# Shaping a nanobody against an archaeal phage tail assembly protein

A methionine sits on a loop among polar neighbours, offering a greasy handhold beside a patch of hydrophobic helix. It belongs to our target, a phage tail assembly protein from Archaeoglobus sp., possibly just one domain of it. Every structure and outcome here is computed, with no binding measurement behind it.

The target: MEKKVTINGREFTAREPAGYEVDRFIVEFLDDNMQPIREKIPEANVALIKMVFGLSEEEIKQLPNSVYRKLTEEAGNFIVGMNEDEQKK

The starting nanobody: QVKLEESGGGLVQAGGSLRLSCAASGRTDKIAARGWFRQTPGKERELVAAILTFVDYTHYADSVKGRFTISRDNAKSTVYLQMNSLKPEDTAVYYCAALEFMGEWAYWGPGTQVTVSS

Backbone model:
């Protein structure tokens, strides 16, 4: 499943991440209350964009602030929305 | 907004069972997890159980593992906590809550009392 998003005239493609990547993200970046570990938020954002949009870490770290923020938001929305029909059943 | 409302609390004998329900209404499109916290007087709220919305992942406090089960019914927007083999130390006010993705447990129900008599 893929979704295309356009940000400032650039097209990015969200794709379903591997289940292992999602599990690693949960273990590495969330605490025992499932909240983000504050000191690791930059790394979590990079991991999120990488696993959803497939960009390299090098490219992600060079993104303009506005693109970085939008991709982070869109990646989160994509992950939570993967099971939208399941959430409403 | 998300509005949460618990039901199913009450008084039960030690060794007994209760099933709590938490109905959600409103905008749930950014909710990453639903869960149950409990609080006794003089102590901080503690997470009892949580279930993620986007993967099959559940988390339990050590004190309830093997006795409590969290589950969800997405068609009803409802999360359940099945509490078996209840002990007097399970006595608390139980709150359902919802977690925003990469955020905080931002939405809370009013709470339901569970009292386990010896």
């Amino acid at each position: 499943m893929e979704k295309k998003v356009t940000i400032n005239g650039r097209e990015f493609t969200a794709r379903e991440p591997a289940g292992y990547e999602v599990d690693r993200f949960i273990v590495e970046f969330l605490d025992d209350n499932m909240q983000p570990i504050r000191e690791k938020i930059p790394e979590a954002n990079v991991a999120l964009i990488k696993m959803v949009f497939g960009l390299s870490e090098e490219e992600i770290k060079q993104l303009p602030n506005s693109v970085y923020r939008k991709l982070t938001e869109e990646a989160g929305n994509f992950i939570v929305g993967m099971n939208e029909d399941e959430q409403k059943k | 907004q998300v509005k949460l409302e618990e039901s199913g609390g009450g008084l039960v004998q030690a060794g007994g069972s209760l099933r709590l329900s938490c109905a959600a209404s409103g905008r749930t499109d950014k909710i990453a997890a639903r869960g149950w916290f409990r609080q006794t007087p003089g102590k901080e709220r503690e997470l009892v159980a949580a279930i993620l919305t986007f993967v099959d992942y559940t988390h339990y406090a050590d004190s309830v593992k093997g006795r409590f089960t969290i589950s969800r019914d997405n068609a009803k927007s409802t999360v359940y906590l099945q509490m078996n083999s209840l002990k007097p130390e399970d006595t608390a006010v139980y709150y359902c809550a919802a977690l925003e993705f990469m955020g905080e447990w931002a939405y809370w129900g009013p709470g339901t009392q569970v009292t386990v008599s010896s």

Residues are numbered sequentially along each chain, not by an antibody scheme. That methionine is the target's M34, and the binder initially surrounds it with L52, Y57 and H59 from CDR2 and L99 from CDR3. The binder's F54 and F101 rest on the helices, while W105 lies along the loop. Every swap is in the binder, and each step is compared with the current lead, the best design so far.

## D29→M, T53→Q and W105→T

What happens when D29→M, T53→Q and W105→T arrive together? The result is a predicted loss, with no reliable pose. D29 and T53 only graze the target, but W105 hydrogen-bonds to the backbone of target N33 and leans on Q35. Threonine is probably too short to replace it, though the three swaps cannot be separated.

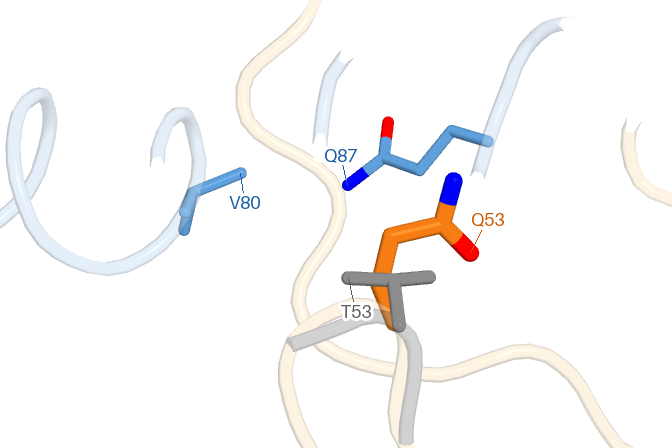
T53→Q, overlaid on the earlier pose near target V80 and Q87, with the old side chain gray, the new one orange and target residues blue. Here and below, any dashes link polar atoms that lie close in one sampled model; the text goes by what most predictions agree on, which may be fewer bonds.

## F54→Y

Is there room for a hydroxyl, through F54→Y? This step brings a predicted loss, and the binder finds no convincing placement. F54 lies against target V22, I79 and V80, with a backbone hydrogen bond to N83. Tyrosine keeps both ring and backbone, so these contacts leave the result unexplained.

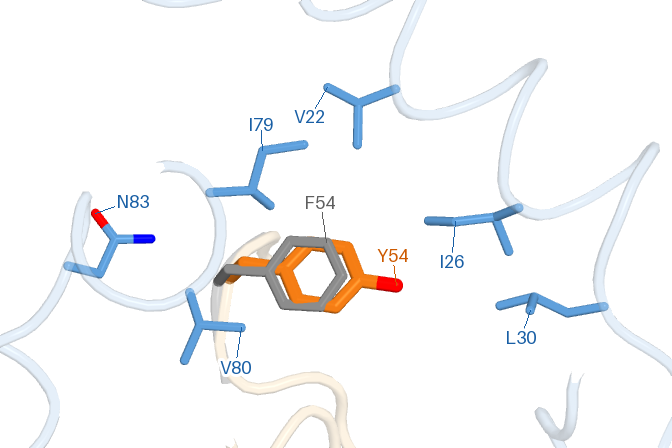
F54→Y, overlaid on the earlier pose among target V22, I79, V80 and N83.

## E100→G and G103→R

What do E100→G and G103→R do for CDR3? They give a large predicted gain and become the current lead. Neither glutamate nor glycine at 100 holds a steady contact, and R103, like the glycine before it, just brushes target Q35 and P36. Elsewhere, binder A50 now meets target M34, and F101 reaches target F25. The pair may let the loop settle differently, or its more positive charge may suit this acidic target.

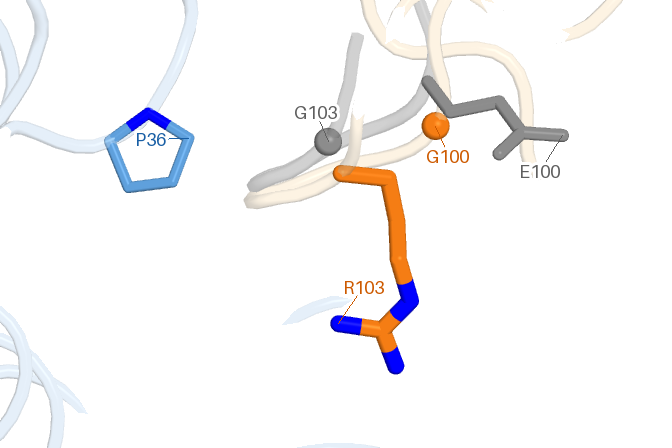
G103→R and E100→G, with target P36.

## F54→Y with the altered CDR3

How does F54→Y fare in this new background? The predicted loss is large, again without a trustworthy pose. Phenylalanine's fit against target V22, I79 and V80 gives way to nothing we can inspect, so the cause stays uncertain.

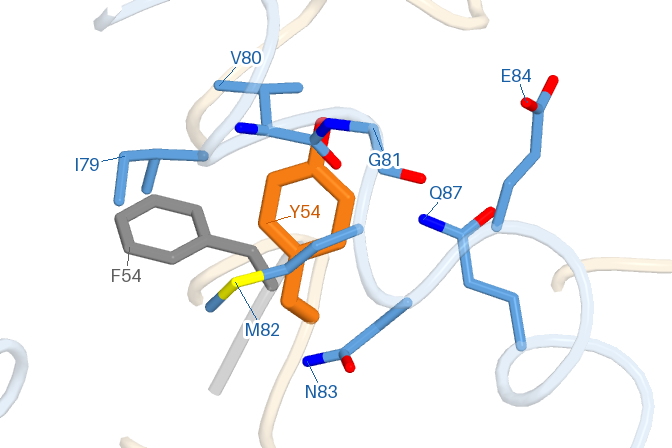
F54→Y, overlaid on the earlier pose near target I79, V80 and N83.

## L99→Q

Can a polar side chain serve beside the methionine, through L99→Q? It earns a predicted gain and is carried forward. Leucine lay against target M34, whereas glutamine hydrogen-bonds to that residue's backbone. Binder M102 picks up target L30, while A50 lets go of M34. Loops leave backbone groups available for bonding, which plausibly suits an amide, although removing leucine may matter too.

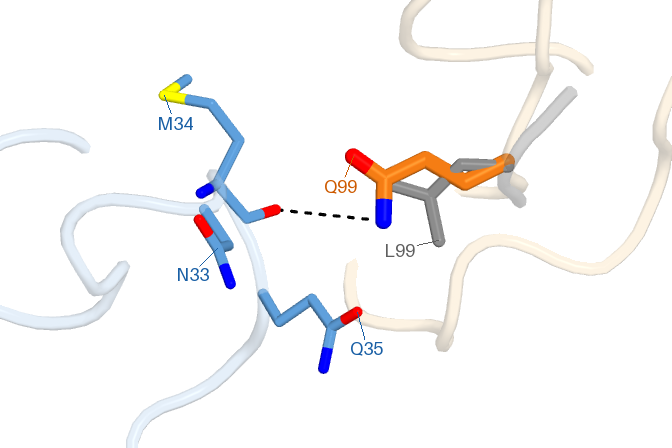
L99→Q beside target N33, M34 and Q35.

## H59→R and W105→I

What follows from H59→R with W105→I? A large predicted loss follows, in a different pose. H59 bonded to the backbone of target D32 and touched D32 and M34, but arginine only skims the distant M82. Isoleucine has no steady contact in place of tryptophan's hold on N33 and Q35. Giving up both grips on the loop may be what lets the binder move.

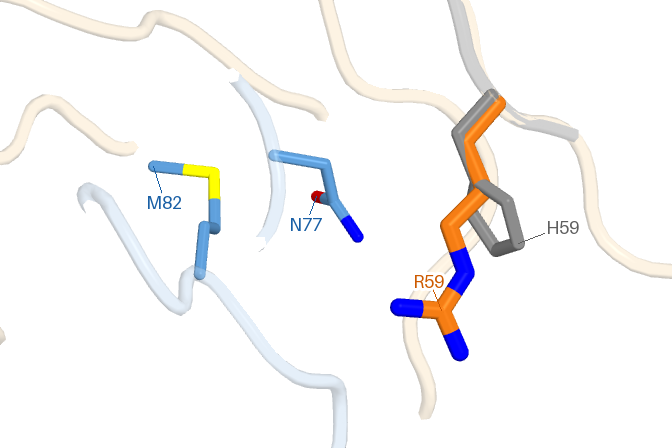
H59→R near target N77 and M82, with the old binder overlaid on the new pose.

## T53→H, Q99→Y and R103→W

Suppose we add rings with T53→H, Q99→Y and R103→W: what then? The step ends in a large predicted loss. The pose shifts as W103 spreads over target F25, L30, P36, A44 and L48. Y99 keeps the bond to M34, but H53 lacks threonine's backbone bond to target Q87. Binder F101 and M102 both lose target F25, and F101 also loses I79. The tryptophan seems to compete with its own neighbours for the same surface.

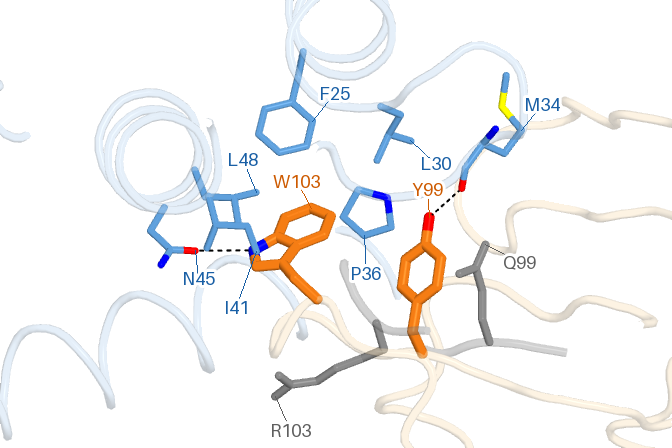
R103→W and Q99→Y, with target F25, L30, M34, P36 and L48.

## I31→Q, Y57→M and W105→Q

And if we take rings away, with I31→Q, Y57→M and W105→Q? We get a predicted loss and another pose. Y57 covered target I26 and M34, while M57 lands on T72 and E73. Q105 finds no lasting partner, and position 31 trades a faint touch on V80 for one on M34. Flexible chains probably locate the binder less firmly than the flat rings did.

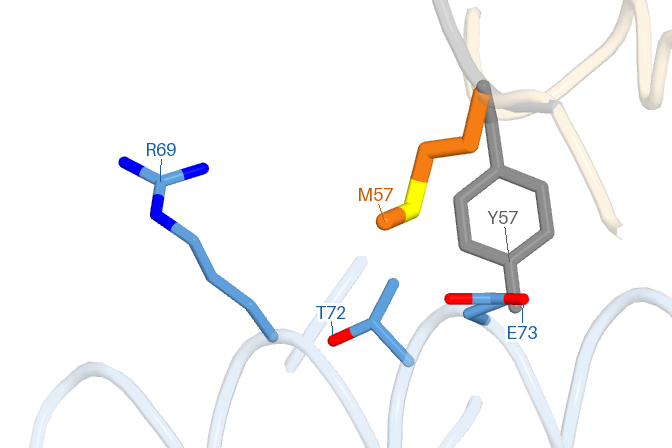
Y57→M near target R69, T72 and E73, with the old binder overlaid on the new pose.

## F101→Y and R103→L

How does the target receive F101→Y and R103→L? The pair produces a large predicted loss. F101 nestles among target F25, L48, G76, I79 and V80, but tyrosine sits toward the polar E73 and N77, still touching G76. L103 takes up F25 and P36, while binder M102 loses F25 and L30, and F54 loses V80. A hydroxyl may be unwelcome in that oily hollow, and the leucine may crowd its neighbours.

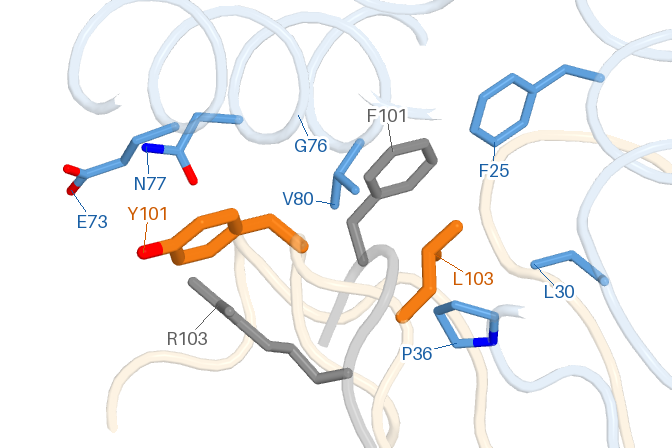
F101→Y and R103→L, with target F25, P36, E73, G76 and N77.

## A32→S, Q99→A and R103→S

What about small residues, with A32→S, Q99→A and R103→S? The prediction is essentially unchanged, so the current lead stays. S32 rests more fully on target V80, A99 gives up the bond to M34, and S103 grazes P36 as arginine did. Binder K30 now hydrogen-bonds to target N77, while F54 loses its bond to N83. Neither Q99 nor R103 looks indispensable, though the changes may offset each other.

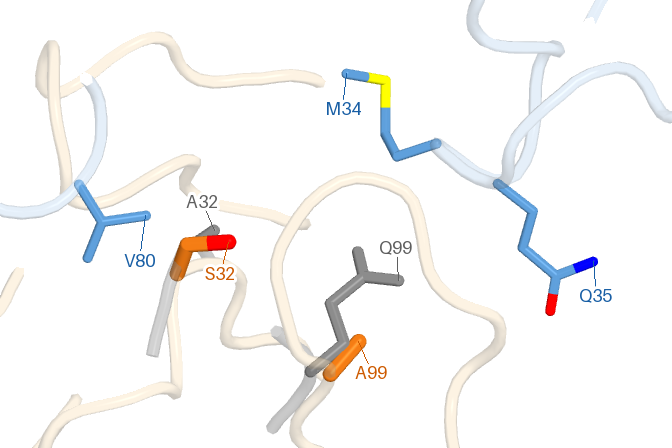
Q99→A and A32→S, with target M34, Q35 and V80.

## F101→W

Will the hollow take a larger ring, F101→W? This is a predicted loss. Tryptophan touches the same target residues as phenylalanine, but the surroundings adjust. Binder Q99 and R103 gain bonds to target Q35 and A50 regains M34, while H59 loses M34 and M102 loses L30. The extra bulk may disturb the neighbouring fit, although the contacts give no clear verdict.

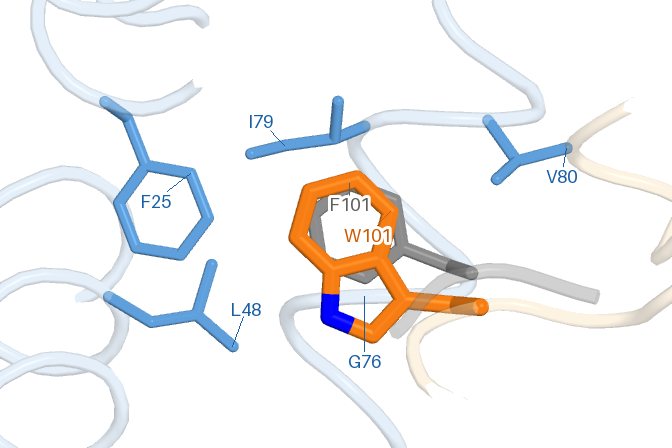
F101→W among target F25, L48, G76, I79 and V80.

## I31→T and L52→R

Where do I31→T and L52→R leave us? They leave us with a large predicted loss and no dependable pose. I31 is peripheral, whereas L52 sits against target I26 and M34. Forcing a charge between those hydrophobic side chains is the likelier problem, though it is not tested alone.

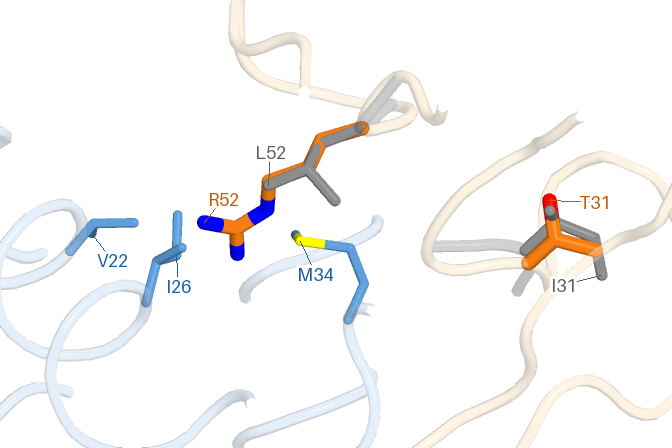
L52→R and I31→T, overlaid on the earlier pose near target V22, I26 and M34.

## T53→I, Q99→N and R103→K

What comes of T53→I, Q99→N and R103→K? Together they make a predicted loss. K103 forms a salt bridge with target E73, but I53 loses the bond to Q87, and the shorter N99 hardly reaches M34 and Q35. CDR2 also rearranges: V55 and Y57 gain target I26 and D23 respectively, while F54 loses V22, Y57 loses M34 and H59 loses its bond to D32. The salt bridge apparently cannot pay for these disruptions.

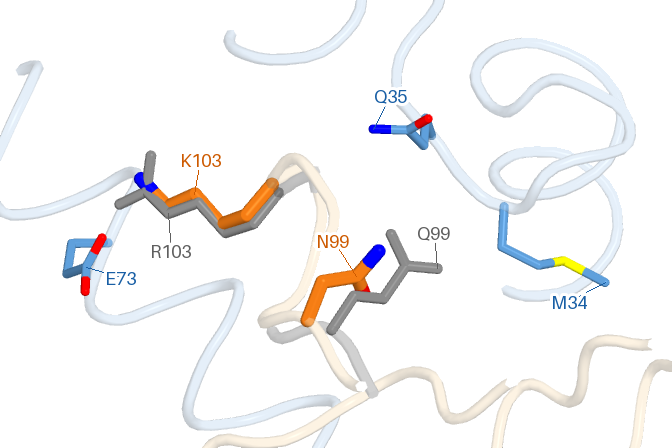
R103→K and Q99→N, with target M34, Q35 and E73.

## F54→Y alongside Q99

What does F54→Y do now that position 99 is glutamine? This time it delivers a predicted gain and becomes the current lead. Tyrosine keeps target V22, I79 and V80, the backbone bond to N83 drops out, and binder V55 gains V22. Only L99→Q separates this background from the previous attempt. The contacts do not explain the reversal, but it suggests that a swap's value can depend on another loop.

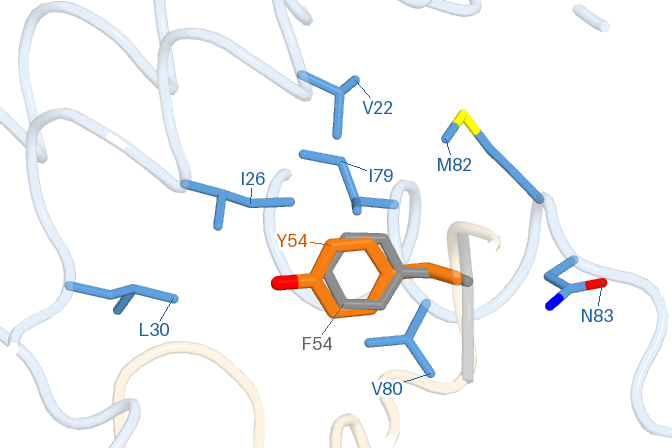
F54→Y among target V22, I26, I79, V80 and N83.

## W105→Y

Can one aromatic stand in for another, with W105→Y? Here the outcome is a large predicted loss. Tyrosine still leans on target Q35 but misses the backbone of N33. Binder V55 loses V22 and H59 loses M34, although A50 gains M34. In this setting, the hydroxyl seems poorly placed to inherit the bond made by tryptophan's ring NH.

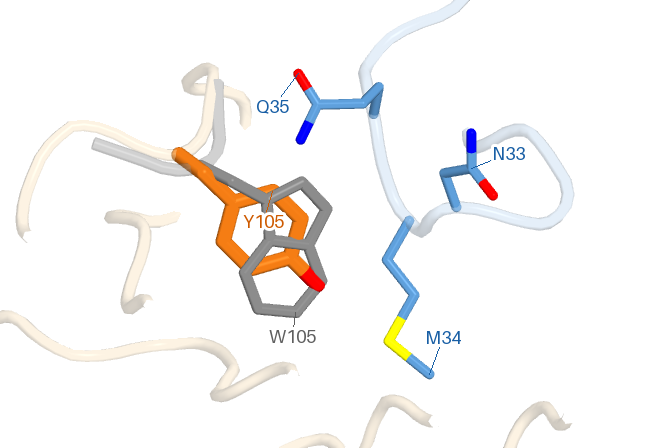
W105→Y beside target N33, M34 and Q35.

## V55→A, Q99→A and W105→Y

What if W105→Y comes with V55→A and Q99→A? The combination yields a predicted gain, and all three swaps carry forward. Y105 now bonds to the N33 backbone while lying on Q35. A99 makes no steady contact, and A55 leaves V22 and only brushes I26. Binder L52 gains target L30, Y54 rests on N83 and Y57 bonds to D23, while H59 loses M34 and its bond to D32. Since tyrosine alone fared poorly, one or both alanines probably give the binder room to reseat.

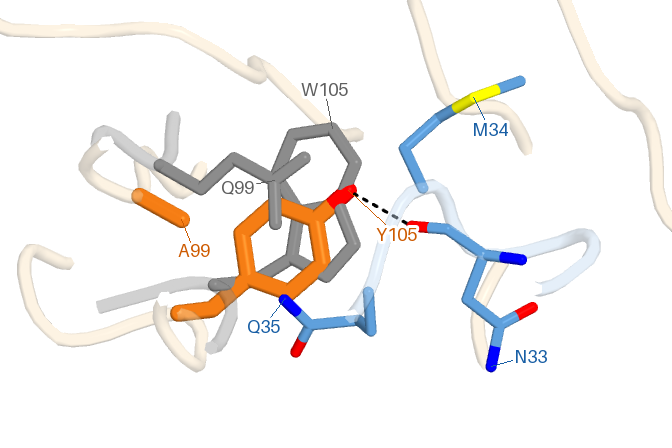
W105→Y and Q99→A beside target N33, M34 and Q35.

## Y57→F

How much does a hydroxyl matter in Y57→F? There is no real predicted change, and tyrosine stays. Phenylalanine gives up the hydrogen bond to target D23, keeps its packing against D23, I26 and M34, and adds V27. The ring appears to do most of the work.

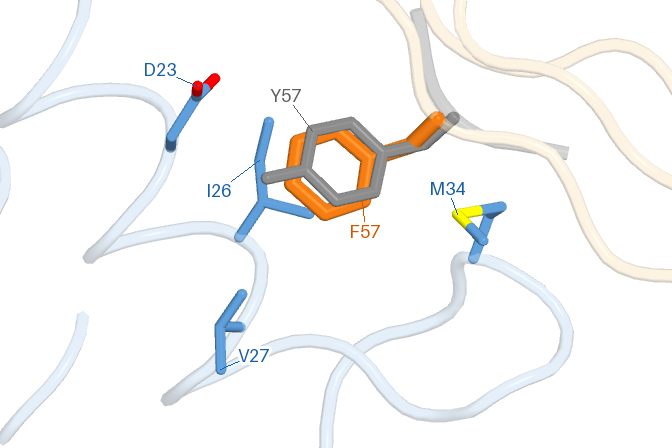
Y57→F with target D23, I26, V27 and M34.

## R103→Y

What does R103→Y do on its own? It causes a large predicted loss, leaving no credible pose. Arginine scarcely touches target Q35 and P36, so lost contacts explain little. Tryptophan and leucine here also accompanied predicted losses, while serine was tolerated. Hydrophobic bulk at 103 may upset how CDR3 sits.

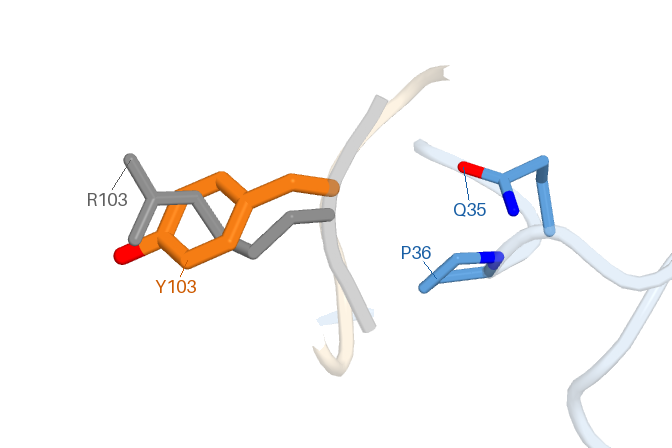
R103→Y with target Q35 and P36.

## D29→E and Y54→R

How do D29→E and Y54→R compare with the current lead? They bring a large predicted loss. Position 29 stays marginal, but arginine keeps only target V80 and N83, surrendering V22, I26, I79 and the backbone bond to N83. Binder L52 also loses L30. A charged chain probably cannot cover this hydrophobic patch as a ring does.

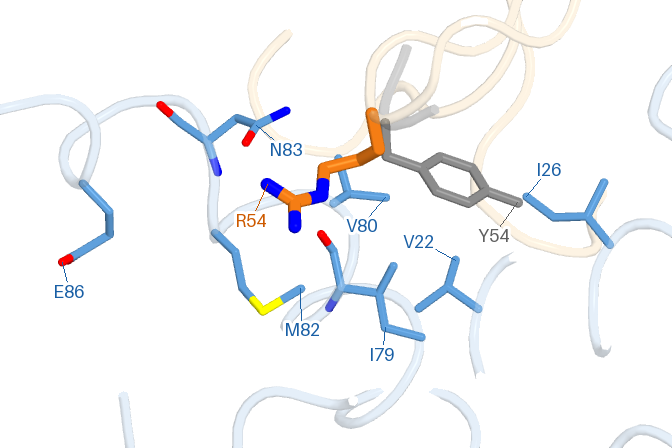
Y54→R with target V22, I26, I79, V80 and N83.

## The design and its target

The best design overall carries F54→Y, V55→A, L99→A, E100→G, G103→R and W105→Y. It shows a large predicted gain over the start, with a confidently modelled interface.

Its sequence: QVKLEESGGGLVQAGGSLRLSCAASGRTDKIAARGWFRQTPGKERELVAAILTYADYTHYADSVKGRFTISRDNAKSTVYLQMNSLKPEDTAVYYCAAAGFMREYAYWGPGTQVTVSS

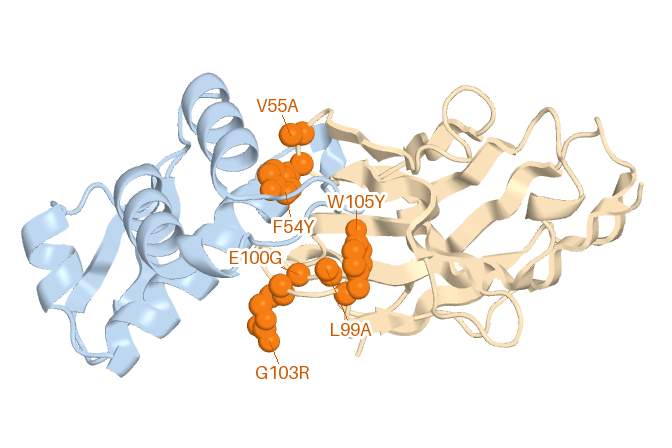
The whole final complex, with the target pale blue, the binder pale orange and side chains that differ from the start as orange spheres.

So what does this target want? The predictions favor phenylalanine at binder position 101, seated among target F25, L48, G76, I79 and V80, with M102 alongside on F25 and P36. They favor an aromatic at 54 over V22, I26 and I79, and both leucine at 52 and a ring at 57 against I26 and M34. At 105 they favor an aromatic that can lie on Q35 and donate a hydrogen bond to the N33 backbone. Around the rim, binder K30, L47 and H59 touch target N77, N33 and D32 respectively, and E104 pairs with R38.

The predictions disfavor arginine at 52 or 54, enlarging F101, hydrophobic bulk at 103 and non-aromatic residues at 105, though several of these lessons come from combined swaps. Tyrosine at 54 or 105 is favored only in some backgrounds, so each is best judged together with the rest of the binder.